The binder, an antibody Fv, covered a largely helical surface of an HPt domain-containing protein from Flavobacteriaceae. This surface combined a nonpolar patch, a run of glutamates and a stretch rich in histidine and lysine. All structures and outcomes were computed, and none was measured experimentally.

Target sequence: METPNLKVIQQYAQGDAETEKILLDIVIEEFPEEKENYYLHLEAKDSKKTQEAVHKIKHKISILGLEKSYEIANTYEANLLENNFDLQNEFHQILENITSFIASL

Starting design: VH: QVQLVESGPGRVKPSQTLSLTCTVSGDSSEGSKYQVNWIRQPAGKELEWIGRIGSSTISLYNPSLKSRVTISVDRSKNEFSLTLNSVTAADTAVYFCGRLDDRDGLEYWGQGTLVTVSS VL: AIQMTQSPSTLSASVGDRVTITCRASQDVMLYVAWYQQKPGKAPKLLIYDSSKLQSGVPTRFSGSGSGTEFTLTISSLQPDDFASYYCQQQWFTLTFGRGTKVEIK

Backbone model:
């Protein structure tokens, strides 16, 4: 199971603790709302809006060092463009991994 | 349709504070999350990003400006504010607000407002 | 801060020419580069996002490519409407614009 981590944020910040904290705080505050928006559109069965929400979340996935999860999200996004919801459960597990990571901080 | 309109004074005296507001309209989705960015462009020069505020209250700023800049939001009015302290003639520019939604690009822009810093 | 080095600064071209503009990022920005067109007195218009994805309503003669640190905007056959300034922009963590490329009639 791929685990979220701060390696990407730390590499960007290059030892500046204030920059690391600001970037991490942005992820902590923005991700829950992005997740909520995703479920809003999924519940409405709007595959286009759902795809757009997945696209937004992929940025956070990449910032959290989740390379394999990013590939899953890419495939899920492509599926949604064709009104195909394959990989939905895998994507939801990625969201819960990130949620648990944020809660542990 | 999403529309952004910048407003504020067209002239500010040196050493004073420049204050601008970006009003975002045409968005009917309550659950929509978007980021507003402030960008400026001096006459005949390149675009310069000033900073942004997203769904959180935490703003992120251009390091070259961060000591002088504040960006904030009043979500009840969909108003995004830019404050730039201690202005000089070098701050004369057209100021744009730009909105970033679910795509990784600034899809919506205001028309821009010219702010001239002069005595 | 991530710097975007855009080249050339000015490009003279004729209608029908293939135009190529490049941007180099000072560090890896993955695919998070956008390209904009700007005409005098107007706000920029988004052309390309995520390095290579064409924005809705943008003609297919525009294309983008690249990842990591090197990015290219190509106009396959320049049209009269394409004489404008073009900017690359990264948005990995912050946003940084390139200095722009002015495409002028030859």
């Amino acid at each position: 199971m791929e685990t979220p981590n701060l390696k990407v944020i730390q590499q960007y910040a290059q030892g500046d603790a204030e920059t690391e904290k600001i970037l991490l705080d942005i992820v902590i505050e923005e991700f829950p709302e992005e997740k909520e928006n995703y479920y809003l559109h999924l519940e409405a069965k709007d595959s286009k809006k759902t795809q757009e929400a997945v696209h937004k979340i992929k940025h956070k996935i990449s910032i959290l060092g989740l390379e394999k999860s990013y590939e899953i999200a890419n495939t899920y996004e492509a599926n949604l463009l064709e009104n195909n919801f394959d990989l939905q459960n895998e994507f939801h597990q990625i969201l819960e991994n990130i949620t648990s990571f944020i809660a542990s901080l | 349709q999403v529309q952004l309109v910048e407003s504020g004074p067209g002239r500010v005296k040196p050493s004073q504070t420049l204050s601008l507001t970006c009003t975002v309209s045409g968005d009917s989705s309550e659950g929509s999350k978007y980021q507003v960015n402030w960008i400026r462009q001096p006459a005949g020069k390149e675009l310069e990003w000033i900073g942004r505020i997203g769904s959180s209250t935490i703003s992120l700023y251009n390091p070259s400006l961060k000591s002088r800049v504040t960006i904030s939001v009043d979500r009840s009015k969909n108003e995004f504010s830019l404050t730039l302290n201690s202005v000089t003639a070098a701050d004369t520019a057209v100021y744009f607000c730009g909105r970033l939604d679910d795509r990784d690009g600034l899809e919506y822009w205001g028309q821009g407002t010219l702010v001239t810093v002069s005595s | 801060a991530i710097q975007m080095t855009q080249s050339p600064s000015t490009l003279s071209a004729s209608v029908g020419d293939r135009v190529t503009i490049t941007c180099r990022a000072s560090q890896d920005v993955m695919l998070y580069v956008a390209w904009y067109q700007q005409k005098p007195g107007k706000a920029p218009k988004l052309l390309i996002y995520d390095s290579s994805k064409l924005q809705s309503g943008v003609p297919t003669r525009f294309s983008g490519s690249g990842s990591g640190t090197e990015f290219t905007l190509t106009i396959s056959s320049l049209q009269p409407d394409d004489f404008a300034s073009y900017y690359c922009q990264q948005q990995w963590f912050t946003l940084t614009f390139g200095r722009g490329t002015k495409v002028e009639i030859k």

Numbering is sequential along each chain. Binder residues are marked HC (heavy chain) or LC (light chain), and unmarked residues belong to the target. Each step was made on the running best and compared with it.

Step 1. After HC R52K and HC I58V, the predicted interaction was essentially undisturbed. In CDR-H2, the arginine had grazed I26 and E30, whereas lysine found no steady partner. Valine kept the isoleucine's contact with I26 but no longer lay against D25 and E29, at little apparent cost.

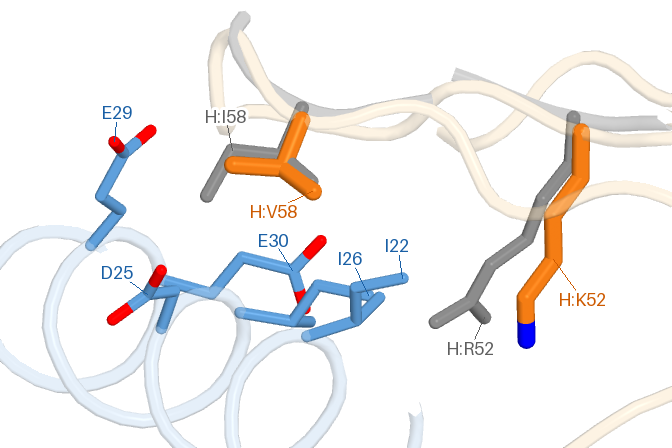
HC I58V and HC R52K near D25, I26, E29 and E30, with old side chains gray, new ones orange and target residues blue. Throughout, dashed lines are the polar contacts of just the one model drawn; the text goes by what most predictions agree on, which may be fewer bonds.

Step 2. For HC D104S with LC F93W, the predicted effect on binding was unfavorable. Serine gave up the CDR-H3 aspartate's hydrogen bond to H55. In CDR-L3, tryptophan retained I9, Y12, L23 and I63 but lost V8. The larger ring may have fitted this patch poorly, although either replacement could have been responsible.

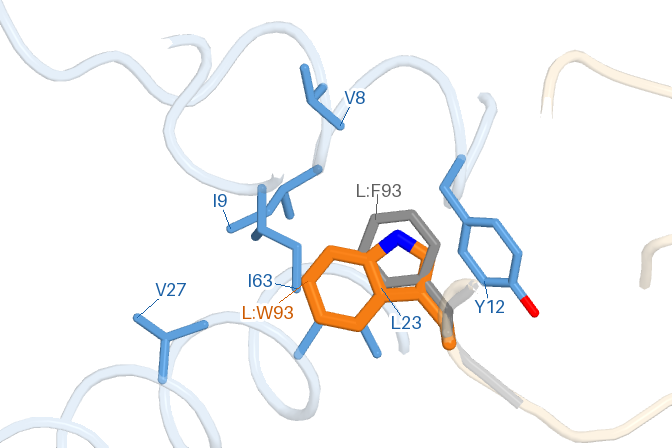
LC F93W among V8, I9, Y12, L23 and I63.

Step 3. HC K33G and LC W92F were introduced, and predicted affinity improved. The CDR-H1 lysine had rested against E33, while glycine formed a backbone hydrogen bond to K56. Phenylalanine kept the tryptophan's V8 contact and backbone bond to H59, but packed less extensively. Removing a positive charge near K56 or reducing bulk in CDR-L3 may have helped. The pair was carried forward.

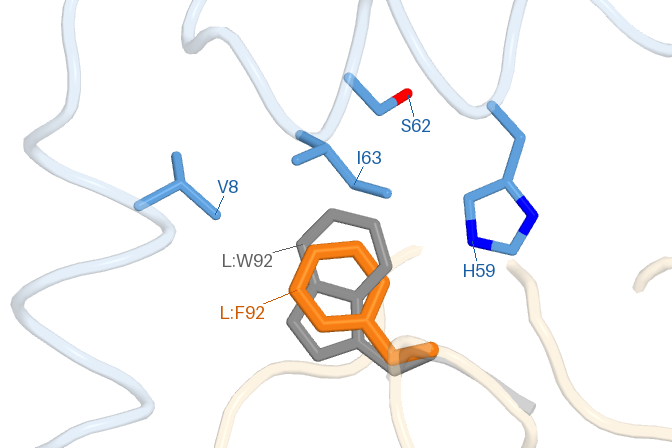
LC W92F beside V8, H59, S62 and I63.

Step 4. With HC S59A and LC F93L, the modelled interaction was reinforced. Alanine, like serine, only brushed I22. Leucine held Y12, L23 and I63 while releasing V8 and I9. A compact aliphatic group may suit this patch, though the contacts did not clearly explain the gain. Both replacements entered the running best.

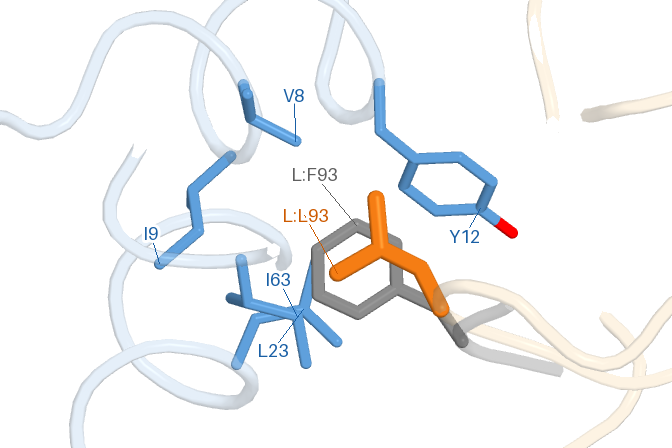
LC F93L among V8, I9, Y12, L23 and I63.

Step 5. For LC Y32Q with LC F92L, the predicted effect was strongly unfavorable. In CDR-L1, glutamine preserved the tyrosine's hydrogen bond to S62 but not its packing on H59. Leucine touched V8 and S62 but lost the backbone bond to H59, and LC D50 lost its bond to H55. The grip on this histidine-bearing helix thus appeared to loosen.

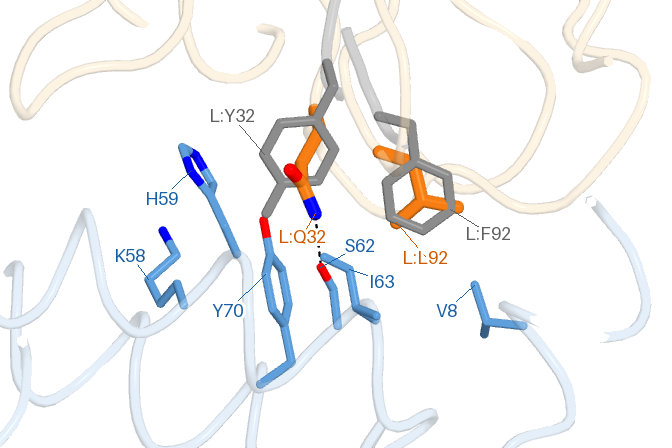
LC F92L and LC Y32Q near V8, H59, S62 and Y70.

Step 6. HC G33D was combined with LC F92L, and predicted affinity improved. Aspartate exchanged the glycine's backbone bond for packing on N37 and K56, whose positive charge may have offset the nearby E33. Leucine shed the phenylalanine's packing but this time kept the backbone bond to H59, and HC R52 gained a salt bridge to E30. Both replacements were retained. Their success pointed to LC Y32Q as the likelier liability in step 5.

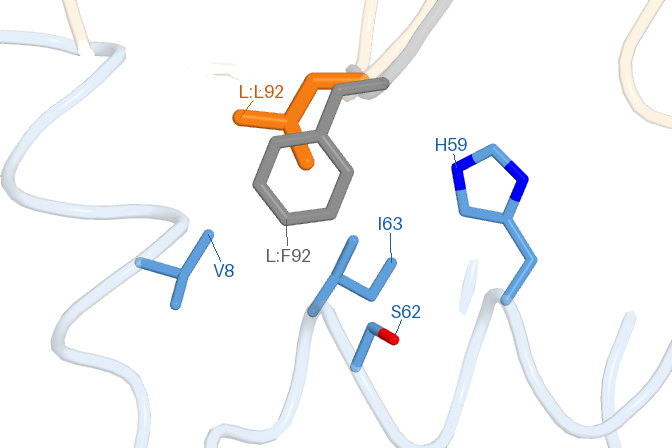
LC F92L beside V8, H59, S62 and I63.

Step 7. Following HC S29N and HC L100F, the predicted interaction was largely undisturbed. HC position 29 had no steady target contact with either residue. In CDR-H3, leucine had skimmed K56, and the larger phenylalanine only skimmed K56 and H59.

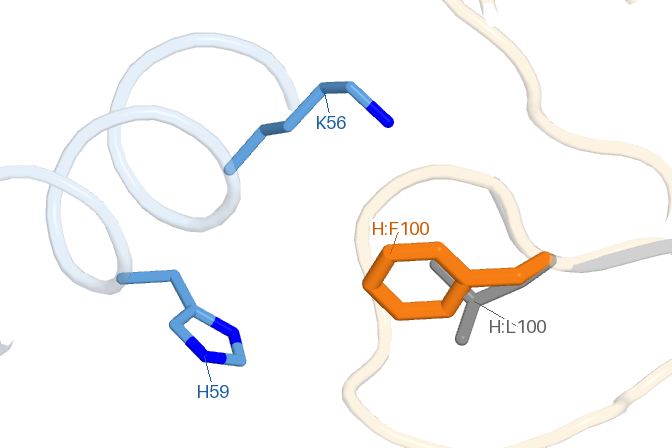
HC L100F near K56 and H59.

Step 8. For HC S32A with HC A59S, the predicted effect was negligible. The first removed a faint contact with N37, and the second left a faint contact with I22 intact. This tolerance of serine suggested that LC F93L had supplied the gain in step 4.

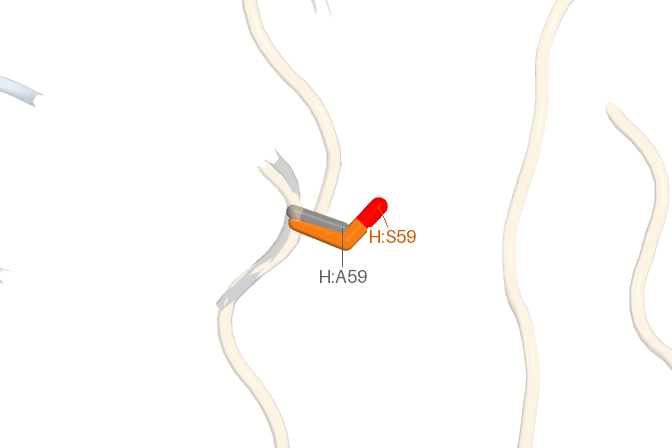
HC A59S, with no target residue close enough to be drawn.

Step 9. HC S55A and HC A59V were introduced, and predicted affinity was maintained. Serine had lightly touched E30 and E33, and alanine still grazed E33. Valine lost the marginal contact with I22. Both positions appeared peripheral.

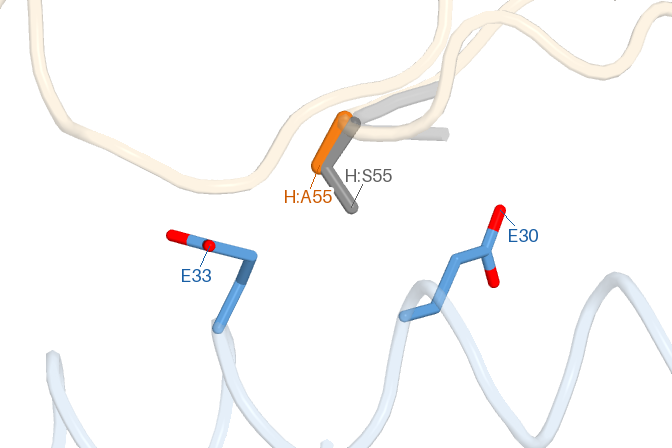
HC S55A near E30 and E33.

Step 10. With HC D33N and HC L60R, the modelled interaction was severely undermined. Asparagine kept N37 but lost K56. In CDR-H2, arginine retained I26 and formed a salt bridge with E29, but gave up the leucine's packing on L23, while HC S56 lost its hold on E29. A charged group may have been a poor substitute on this nonpolar surface, although the two effects were not separated.

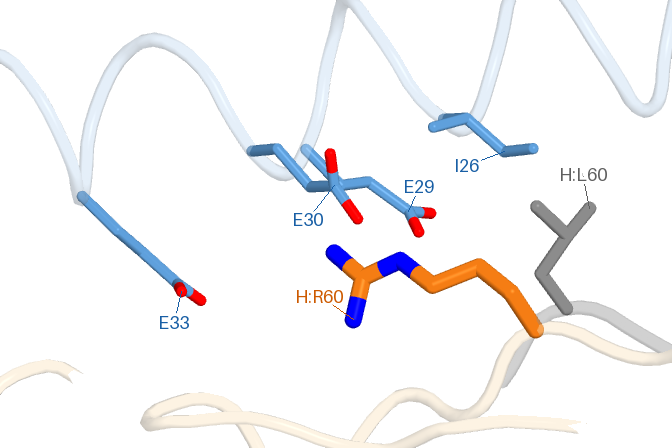
HC L60R near I26, E29 and E30, with the old binder laid onto the new pose.

Step 11. For HC S56M with LC L92W, the predicted effect was strongly unfavorable. Methionine lay against E29 and E33 but could not replace the serine's hydrogen bond to E29. Tryptophan kept the backbone bond to H59 and added V8 packing and a bond to S62. The added contacts did not explain the decline, but either side chain may have been too bulky.

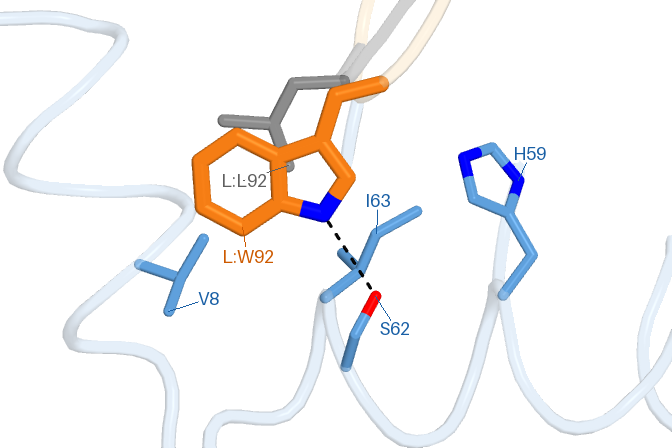
LC L92W beside V8, H59, S62 and I63.

Step 12. HC D102E and LC T94S were introduced, and predicted affinity was maintained. In CDR-H3, glutamate remained close to the like-charged E52 and traded a backbone bond to H55 for packing on K56. In CDR-L3, serine reproduced the threonine's hydrogen bond and packing with Y12, as expected of a conserved hydroxyl.

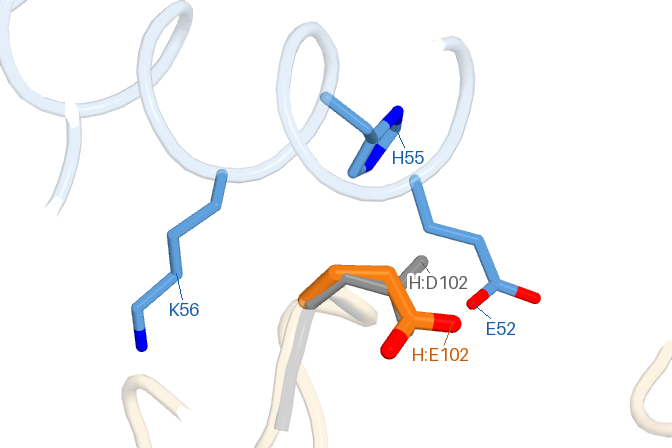
HC D102E near E52, H55 and K56.

Step 13. After HC D33G and HC T57L, the predicted interaction was essentially undisturbed. Glycine replaced the aspartate's packing on N37 and K56 with a backbone bond to K56, and leucine lost the threonine's slight contact with E29. Aspartate therefore seemed dispensable, hinting that LC F92L had mattered more in step 6.

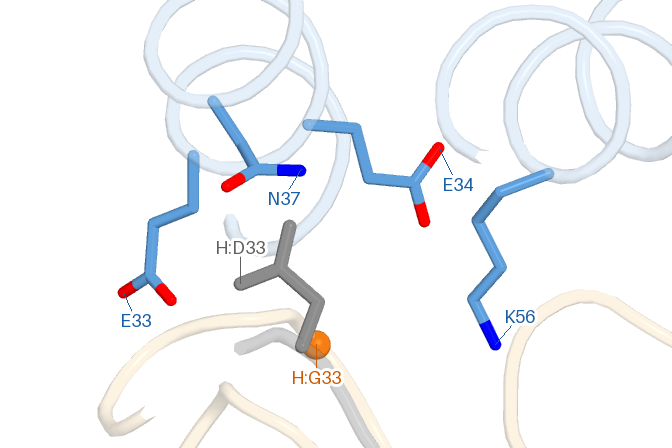
HC D33G near E33, N37 and K56.

Step 14. For HC S32R with HC R52K, the predicted effect was negligible. The new arginine lost the serine's faint contact with N37 and found no other partner. Lysine failed to preserve the salt bridge to E30, which thus appeared to contribute little.

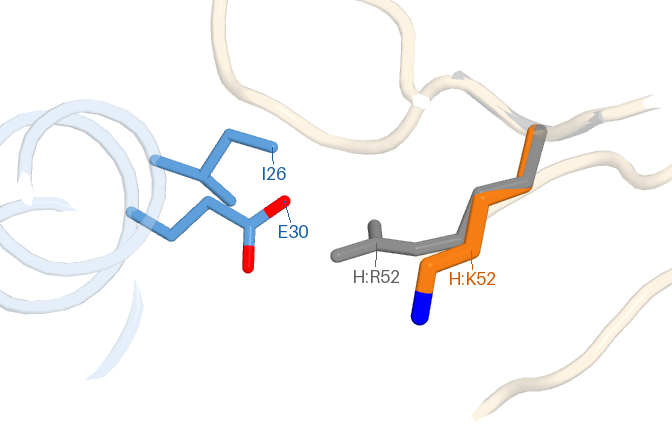
HC R52K near I26 and E30.

Step 15. HC G54K and HC L100V were introduced, and predicted affinity was maintained. Where the CDR-H2 glycine had grazed E30, lysine packed on it and formed a salt bridge with E34. It also approached K56 and K60, whose repulsion may have cancelled any benefit. Valine lost only a slight contact with K56.

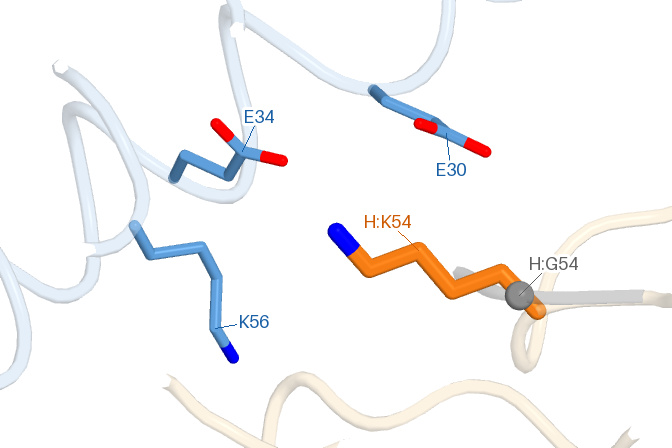
HC G54K near E30, E34 and K56.

Step 16. With HC S29G and HC G31D, the modelled interaction was largely undisturbed. HC position 29 again stayed clear of the target. Aspartate exchanged the CDR-H1 glycine's backbone bond to N37 for a hydrogen bond to H41, apparently an even trade.

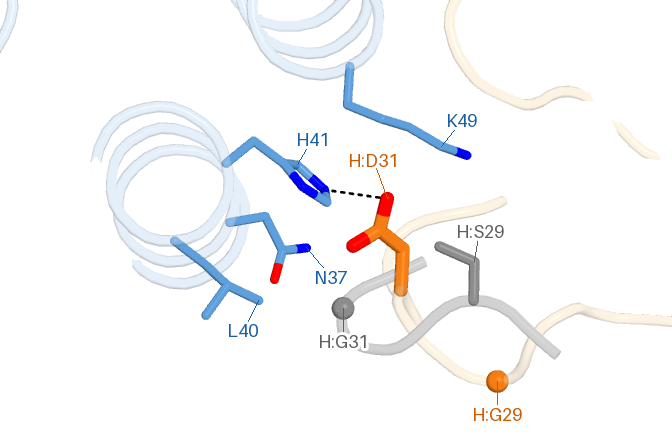
HC G31D and HC S29G, with N37, L40 and H41.

Step 17. For HC E30N with HC I58L, the predicted effect was negligible. Asparagine dropped the CDR-H1 glutamate's marginal contacts with L40 and H41. Leucine covered D25, I26 and E29 as isoleucine had, consistent with a site accepting several aliphatic shapes.

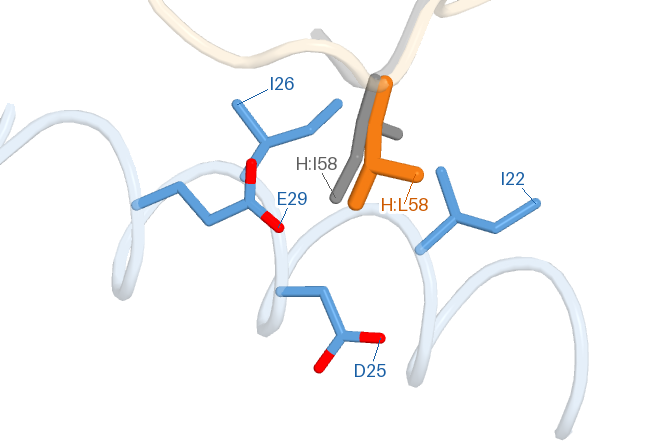
HC I58L beside D25, I26 and E29.

Step 18. HC D33N and LC Y32Q were introduced, and predicted affinity worsened sharply. Asparagine replaced the aspartate's packing with a backbone bond to K56. Glutamine hydrogen-bonded to H59 and S62 but lost the tyrosine's packing on both, while the bonds from LC D50 to H55 and LC Q91 to H59 disappeared. As in step 5, the ring seemed important, although HC D33N had also featured in an earlier large decline.

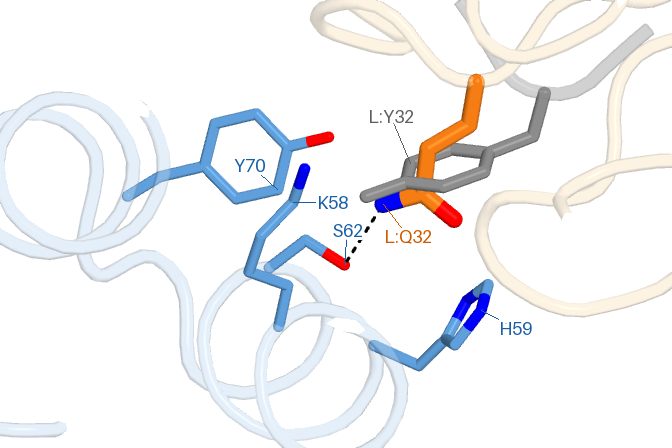
LC Y32Q near K58, H59, S62 and Y70.

The best design overall was that of step 6, which was predicted to bind far better than the start and had a confidently modelled interface. Its net replacements were HC K33D, HC S59A, LC W92L and LC F93L.

Final design: VH: QVQLVESGPGRVKPSQTLSLTCTVSGDSSEGSDYQVNWIRQPAGKELEWIGRIGSSTIALYNPSLKSRVTISVDRSKNEFSLTLNSVTAADTAVYFCGRLDDRDGLEYWGQGTLVTVSS VL: AIQMTQSPSTLSASVGDRVTITCRASQDVMLYVAWYQQKPGKAPKLLIYDSSKLQSGVPTRFSGSGSGTEFTLTISSLQPDDFASYYCQQQLLTLTFGRGTKVEIK

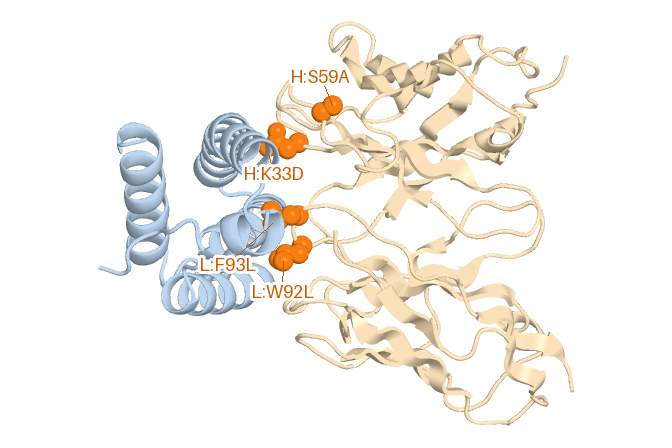
The final complex, with the target pale blue, the binder pale orange and side chains differing from the start as orange spheres.

The predictions favored a binder that covered the nonpolar patch with medium-sized aliphatic groups: leucine at LC 93 against I9, Y12, L23 and I63, leucine at HC 60 against L23 and I26, and isoleucine, leucine or valine at HC 58. Around H59 and S62, they favored tyrosine at LC 32 and leucine at LC 92, supported by backbone bonds from LC 91 and LC 92 to H59 and a bond from LC D50 to H55. Glycine or aspartate suited HC 33 beside K56, serine suited HC 56 beside E29, and a small hydroxyl residue suited LC 94 beside Y12. New salt bridges brought no evident predicted gain. The choices to avoid, each tested only in a pair, were tryptophan at LC 92 or LC 93, glutamine at LC 32, asparagine at HC 33, methionine at HC 56, arginine at HC 60 and serine at HC 104.